Biochemist: Which surface does this nanobody cover on its target, an HMA domain-containing protein from Pseudomonadota?

The target sequence is: MPLTTDLCFTVPDMDCGGCVRSITEAIHHLDPAAKVEADLETKLVSIGGVADAKAYAKAIEDAGFTAEPKA

The starting nanobody is: EVKLVESGGGLVQPGGSLRLSCAASGFVSYIDTAAWYRQTPGKQRDLVADIDSGGRTIYGDSVKGRFTISRDNTKNTVYLQMNSLKPEDTAVYYCTALTILADSPGRYSASWGQGTQVTVSS

Predicted structure:
Amino acid sequence: MPLTTDLCFTVPDMDCGGCVRSITEAIHHLDPAAKVEADLETKLVSIGGVADAKAYAKAIEDAGFTAEPKA
Amino acid sequence: EVKLVESGGGLVQPGGSLRLSCAASGFVSYIDTAAWYRQTPGKQRDLVADIDSGGRTIYGDSVKGRFTISRDNTKNTVYLQMNSLKPEDTAVYYCTALTILADSPGRYSASWGQGTQVTVSS
């Protein structure tokens, strides 16, 4: 497999563990095997999986949160 | 690097009981929230039971009164006690958990286990 980089999003309205749970459930609905890490201090969500950035961003936004791709 | 490993599945007769376990290992401080889902071939995963950080539980309608989710935070393990099993409970059962990572109380990791088969047949 070629080297892959986890996709990273800034989610500025993610402010508690419940928000993290909602976001991760949305991502896992799209990509059940995805590895998801979230940091409440930096507002970063890191996703390692098989879907593309647009699909993950849409899943986060459909859950009610803002998803800003981080370059 | 958090792994969830399910165990406790198997073949059981209708009316029987099984206890599933889901152990979190790796770079884990503790489990924040957890849930059990189940899936039959060709269908989406259905919620079986959910336990939040405060200990509140939610159950799927078809399992209320028969299944109990619990956890032991000292062992980073979540349990599903399944009583009065019916053939309709036959499925692969998956554990999912939101864990606090060992390096920071504000860092979370979410993952799924690989699944454990439960078969209820006479």

Structural biologist: It covers a helix running from target G17 to H29, the neighbouring strand from K35 to D39, and the adjoining loops. Residues are numbered sequentially along each chain, not by an antibody scheme. Every structure and outcome here is computed, not measured.

The binder's CDR3 lies along that strand, its G106, Y108 and A110 pairing backbone to backbone with target L40, A38 and V36. Binder D50 and R107 form salt bridges with target R21 and E37, respectively. Each trial mutates the best design so far, the template.

Biochemist: How does Y108->N look for binding?

Structural biologist: Very poor; predicted binding deteriorates sharply. Besides pairing with the strand, binder Y108 rests against target G17, V20 and L40. The variant cannot be placed reliably, so its contacts are unknown. Asparagine is probably too small and polar to cover that nonpolar patch.

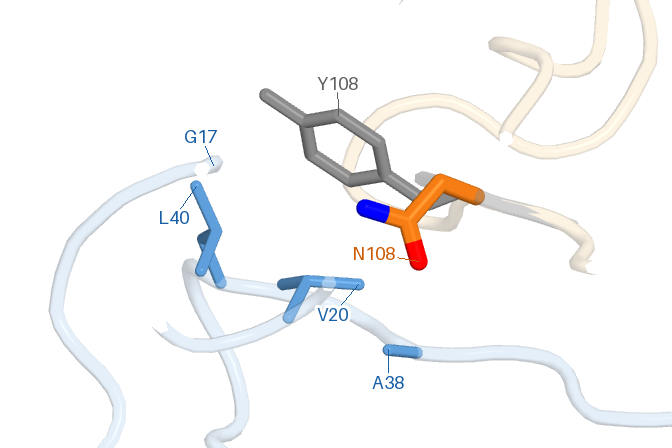
Y108->N is laid onto the template's pose near target G17, V20, A38 and L40, with the old side chain gray, the new one orange and the target's residues blue. Throughout, dashed lines are the polar contacts of just the one model drawn; the discussion ignores those that don't recur across predictions.

Biochemist: Would the nanobody bind better or worse after Y108->R?

Structural biologist: Worse, by the prediction. No dependable pose emerges here either. Arginine is long, but it presumably makes a poor substitute for a ring against target V20 and L40, where it would bring a charge.

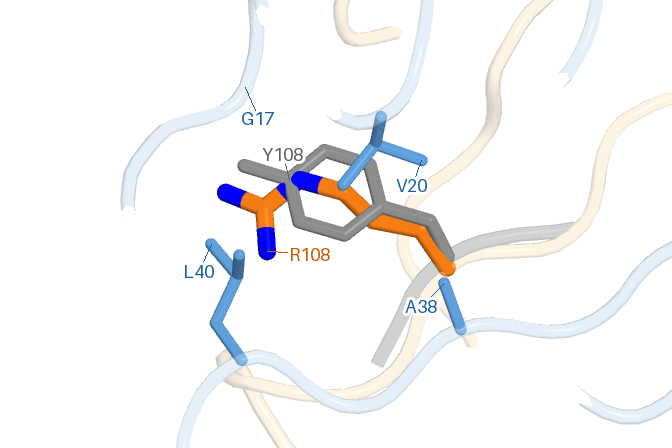
Y108->R is shown with target G17, V20, A38 and L40.

Biochemist: Would swapping the template for the Y108->V variant improve our design?

Structural biologist: No, it is a large predicted setback, and the binding geometry is again uncertain. Hydrophobicity alone seems insufficient: valine probably cannot reach from target G17 on the helix across to L40 as tyrosine does.

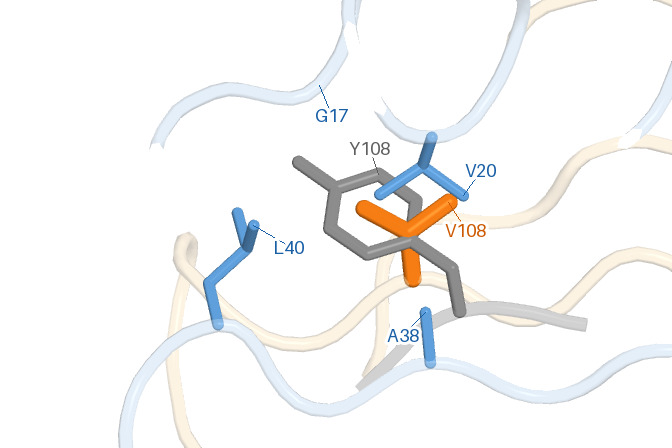
Y108->V is shown with target G17, V20, A38 and L40.

Biochemist: Should S111->L be considered a gain-of-binding mutation?

Structural biologist: No, it is modelled as neutral, so the template stays. Serine and leucine at this CDR3 position both only graze target H28, and the added nonpolar bulk apparently finds nothing to settle against.

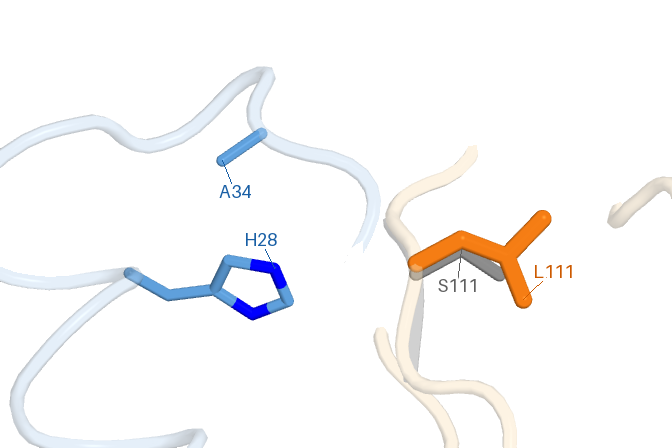
S111->L appears beside target H28 and A34.

Biochemist: Tell me whether T33->S affects binding.

Structural biologist: It seems to: predicted binding improves, and this variant becomes the template. In CDR1, binder T33 leans against target R21. Serine keeps that contact and adds a hydrogen bond to the arginine. Losing the methyl group may help the hydroxyl line up in these particular surroundings.

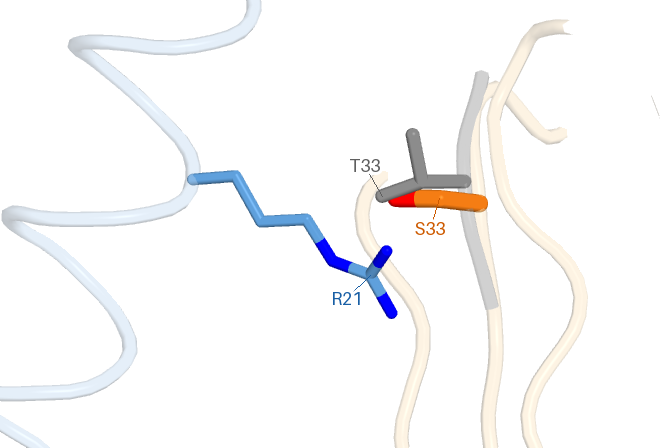
T33->S appears beside target R21.

Biochemist: Is A110->S a gain or a loss, in your view?

Structural biologist: A loss, as computed. Binder A110 sits against target T24 while its backbone pairs with V36. Serine keeps both interactions and adds a hydrogen bond to target H28, so the contacts alone don't explain the decline. Perhaps taking the hydroxyl out of water costs more than the bond returns.

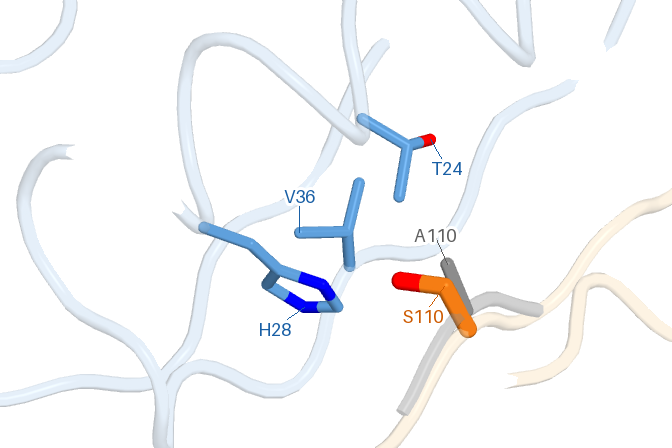
A110->S is drawn with target T24, H28 and V36.

Biochemist: How do R107->L and Y108->F look together?

Structural biologist: Poor; modelled binding deteriorates. Leucine still touches target D39, as binder R107 does, but cannot form its salt bridge with target E37. Phenylalanine retains tyrosine's packing against target G17, V20 and L40 and its backbone pairing with A38. The missing salt bridge is the likelier cause, though the missing tyrosine hydroxyl could contribute, since neither mutation is tried alone.

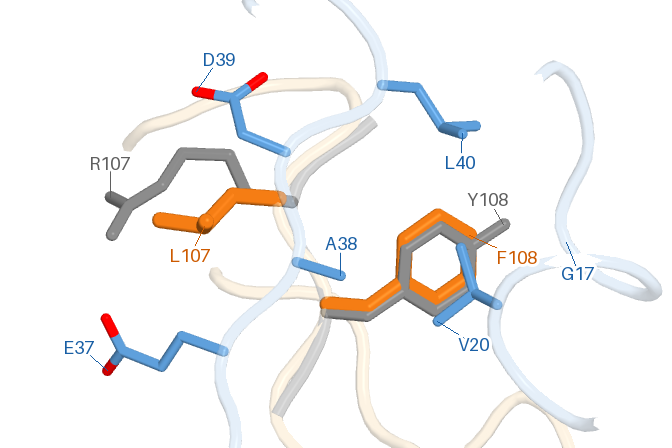
R107->L and Y108->F are drawn with target G17, V20 and E37 through L40.

Biochemist: Would binding be better or worse after D50->I?

Structural biologist: Much worse, the prediction says. Binder D50, in CDR2, pairs with the positive charge of target R21, whereas isoleucine makes no lasting contact with the target. Binder S33 also loses its hydrogen bond and packing with that arginine, which now forms a salt bridge with binder D32. The replacement evidently doesn't compensate. I infer that D50 holds the arginine where S33 can reach it.

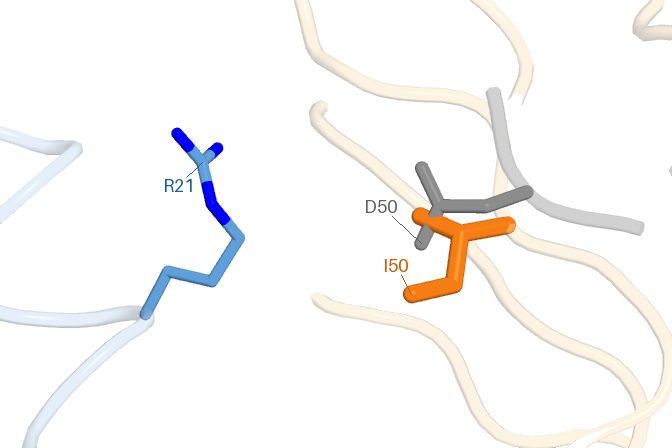
D50->I is shown next to target R21.

Biochemist: Would replacing the template with the Y108->P variant be an improvement?

Structural biologist: No, a severe setback is expected, with no trustworthy pose to inspect. Proline lacks both the aromatic ring that covers target G17, V20 and L40 and the amide hydrogen used in strand pairing, so it may disturb the backbone link to target A38 too.

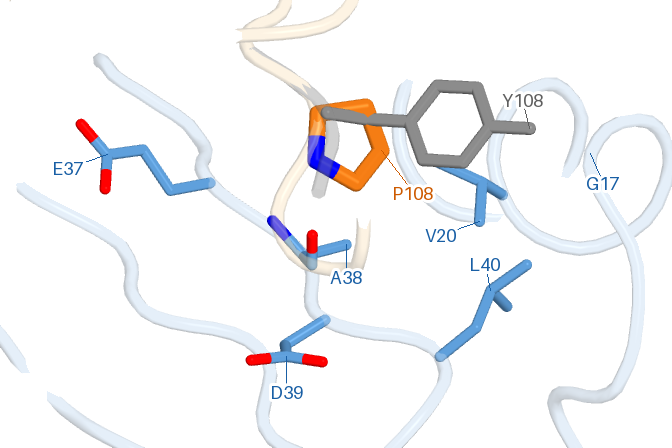
Y108->P is laid onto the template's pose near target G17, V20 and E37 through L40.

Biochemist: Does S111->A count as a gain-of-binding mutation?

Structural biologist: No, predicted binding is about the same, and serine stays. Alanine brushes target H28 just as lightly. With leucine also neutral, this side chain appears to contribute little to the interface.

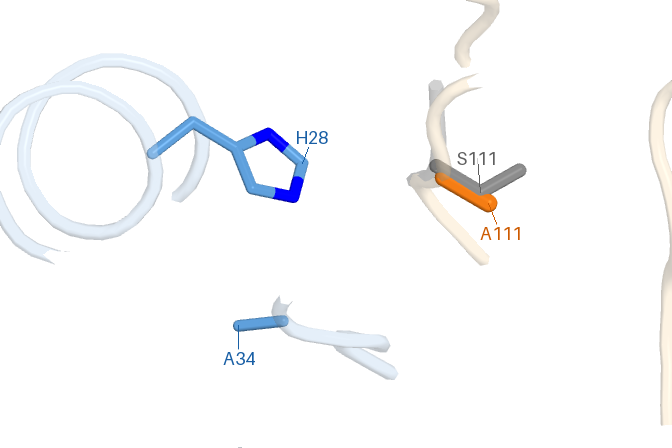
S111->A appears beside target H28 and A34.

Biochemist: Tell me whether S109->G changes how the nanobody binds.

Structural biologist: It doesn't appear to in the prediction, so the template stands. Binder S109 has only marginal contact with target V36 and E37, as does glycine. There is probably little to lose by removing so small a side chain.

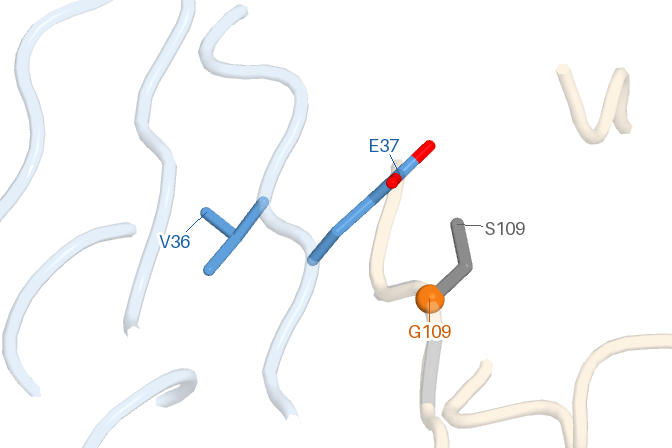
S109->G is drawn with target V36 and E37.

Biochemist: Is T96->H a gain or a loss for binding?

Structural biologist: Seemingly a loss, as modelled. Binder T96, at the base of CDR3, scarcely reaches target H28, while histidine presses against it and forms a hydrogen bond. Those extra contacts don't account for the result. One possibility is that the larger ring crowds a spot where binder W112 already engages the same target histidine.

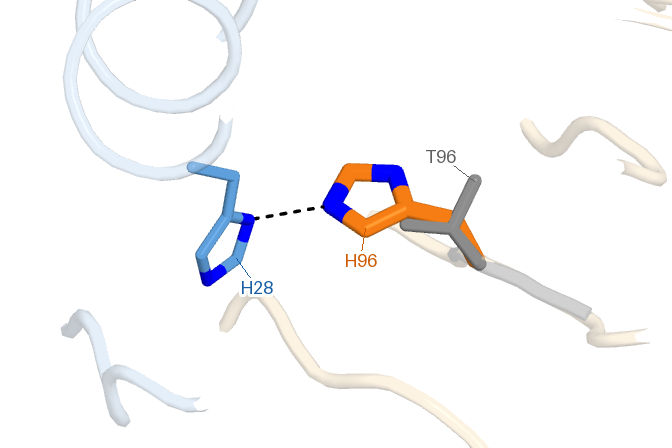
T96->H is shown next to target H28.

Biochemist: How does L98->N combined with S109->Y look?

Structural biologist: Promising: predicted binding improves, and both mutations enter the template. In CDR3, binder L98 lies against target V20 and R21, and asparagine trades that packing for a hydrogen bond to target T24. Tyrosine at binder position 109 reaches target K35, plausibly laying its ring along the lysine's hydrocarbon stem, where serine only skims the strand. Either mutation, or both, could be responsible.

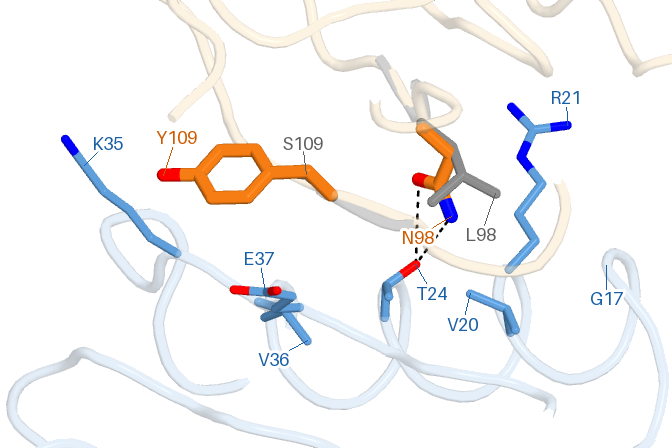
L98->N and S109->Y are drawn with target residues including V20, R21, T24 and K35.

Biochemist: Would this template bind better or worse after Y108->L?

Structural biologist: Far worse, according to the prediction, and the variant has no well-defined placement. Leucine is larger than valine and also nonpolar, yet it too falls well short of tyrosine. The patch at target G17, V20 and L40 probably prefers a broad, flat ring, which can lie close to a helix where glycine leaves room.

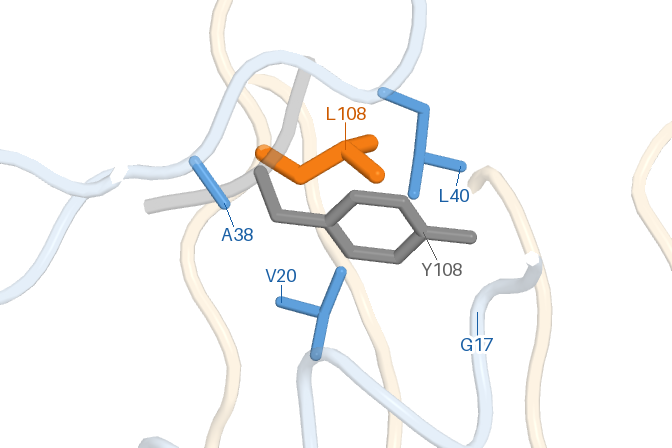
Y108->L is shown with target G17, V20, A38 and L40.

Biochemist: Would going back with S33->T improve on the template?

Structural biologist: No, it is computed to be a lateral change, so serine remains. Threonine now both touches target R21 and hydrogen bonds to it, just as serine does. It lacks that bond in the starting design, so the intervening mutations at binder positions 98 and 109 may have altered the local geometry. The bond seems to matter more than which residue supplies it.

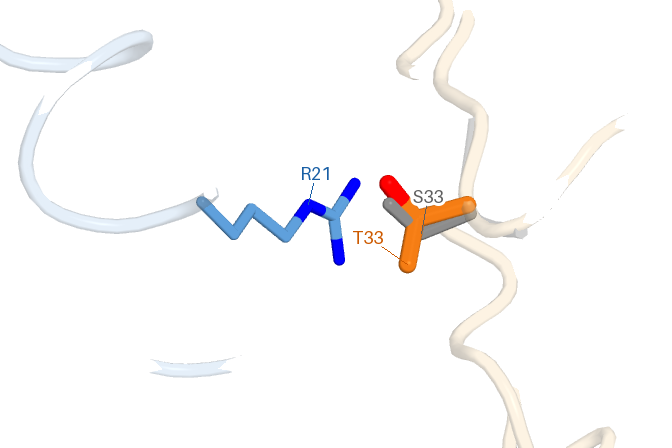
S33->T appears beside target R21.

Biochemist: Should G106->Y be considered a gain-of-binding mutation?

Structural biologist: Yes, it gains predicted binding and becomes the template. Binder G106 offers only backbone hydrogen bonding to target L40. Tyrosine preserves that and also rests against target L40 and E41, in the loop beyond the strand. It likely helps by covering more surface without disturbing the pairing.

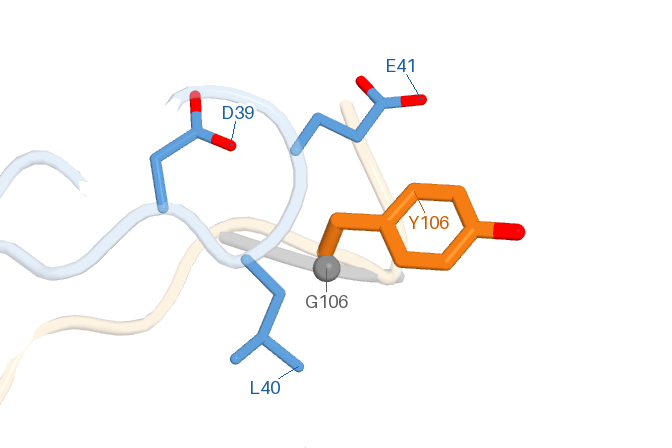
G106->Y is drawn with target D39, L40 and E41.

Biochemist: Which design ranks best overall?

Structural biologist: The one carrying T33->S, L98->N, G106->Y and S109->Y. It is predicted to bind far better than the start, and its interface is modelled with confidence.

Its sequence is: EVKLVESGGGLVQPGGSLRLSCAASGFVSYIDSAAWYRQTPGKQRDLVADIDSGGRTIYGDSVKGRFTISRDNTKNTVYLQMNSLKPEDTAVYYCTANTILADSPYRYYASWGQGTQVTVSS

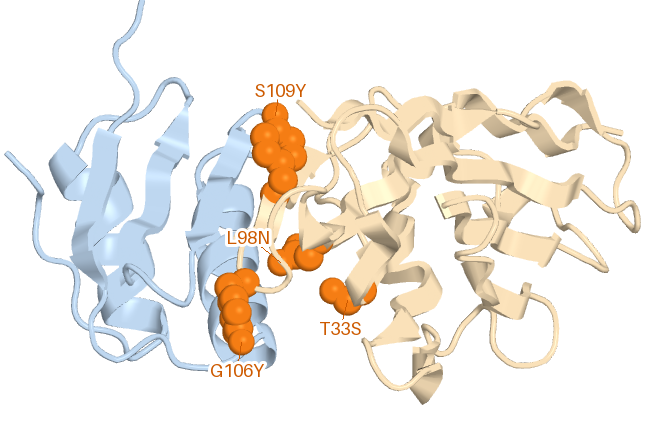
The whole final complex is shown with the target pale blue, the binder pale orange and the side chains that differ from the start as orange spheres.

Biochemist: What does this target want from a binder?

Structural biologist: The predictions favor a CDR3 that pairs with the target's backbone through binder positions 106, 108 and 110, with aromatic side chains covering the surface alongside. Binder 108 wants a ring over target G17, V20 and L40, tyrosine being the best supported, and tyrosine at binder 106 extends the cover to target E41. Binder N98 and Y109 are favored as a pair, facing target T24 and K35.

Target R21 is best met by aspartate at binder 50 and a small hydroxyl residue at 33 that can hydrogen bond to it. Arginine at binder 107 is probably worth keeping opposite target E37, while binder 111 tolerates both smaller and larger side chains.

The predictions argue against nonaromatic residues at binder 108, a hydrophobic replacement for the acid at 50, serine in place of alanine at 110, and histidine in place of threonine at 96. That serine and that histidine each add a hydrogen bond to target H28 yet weaken predicted binding, so an extra contact is not reason enough to keep a mutation.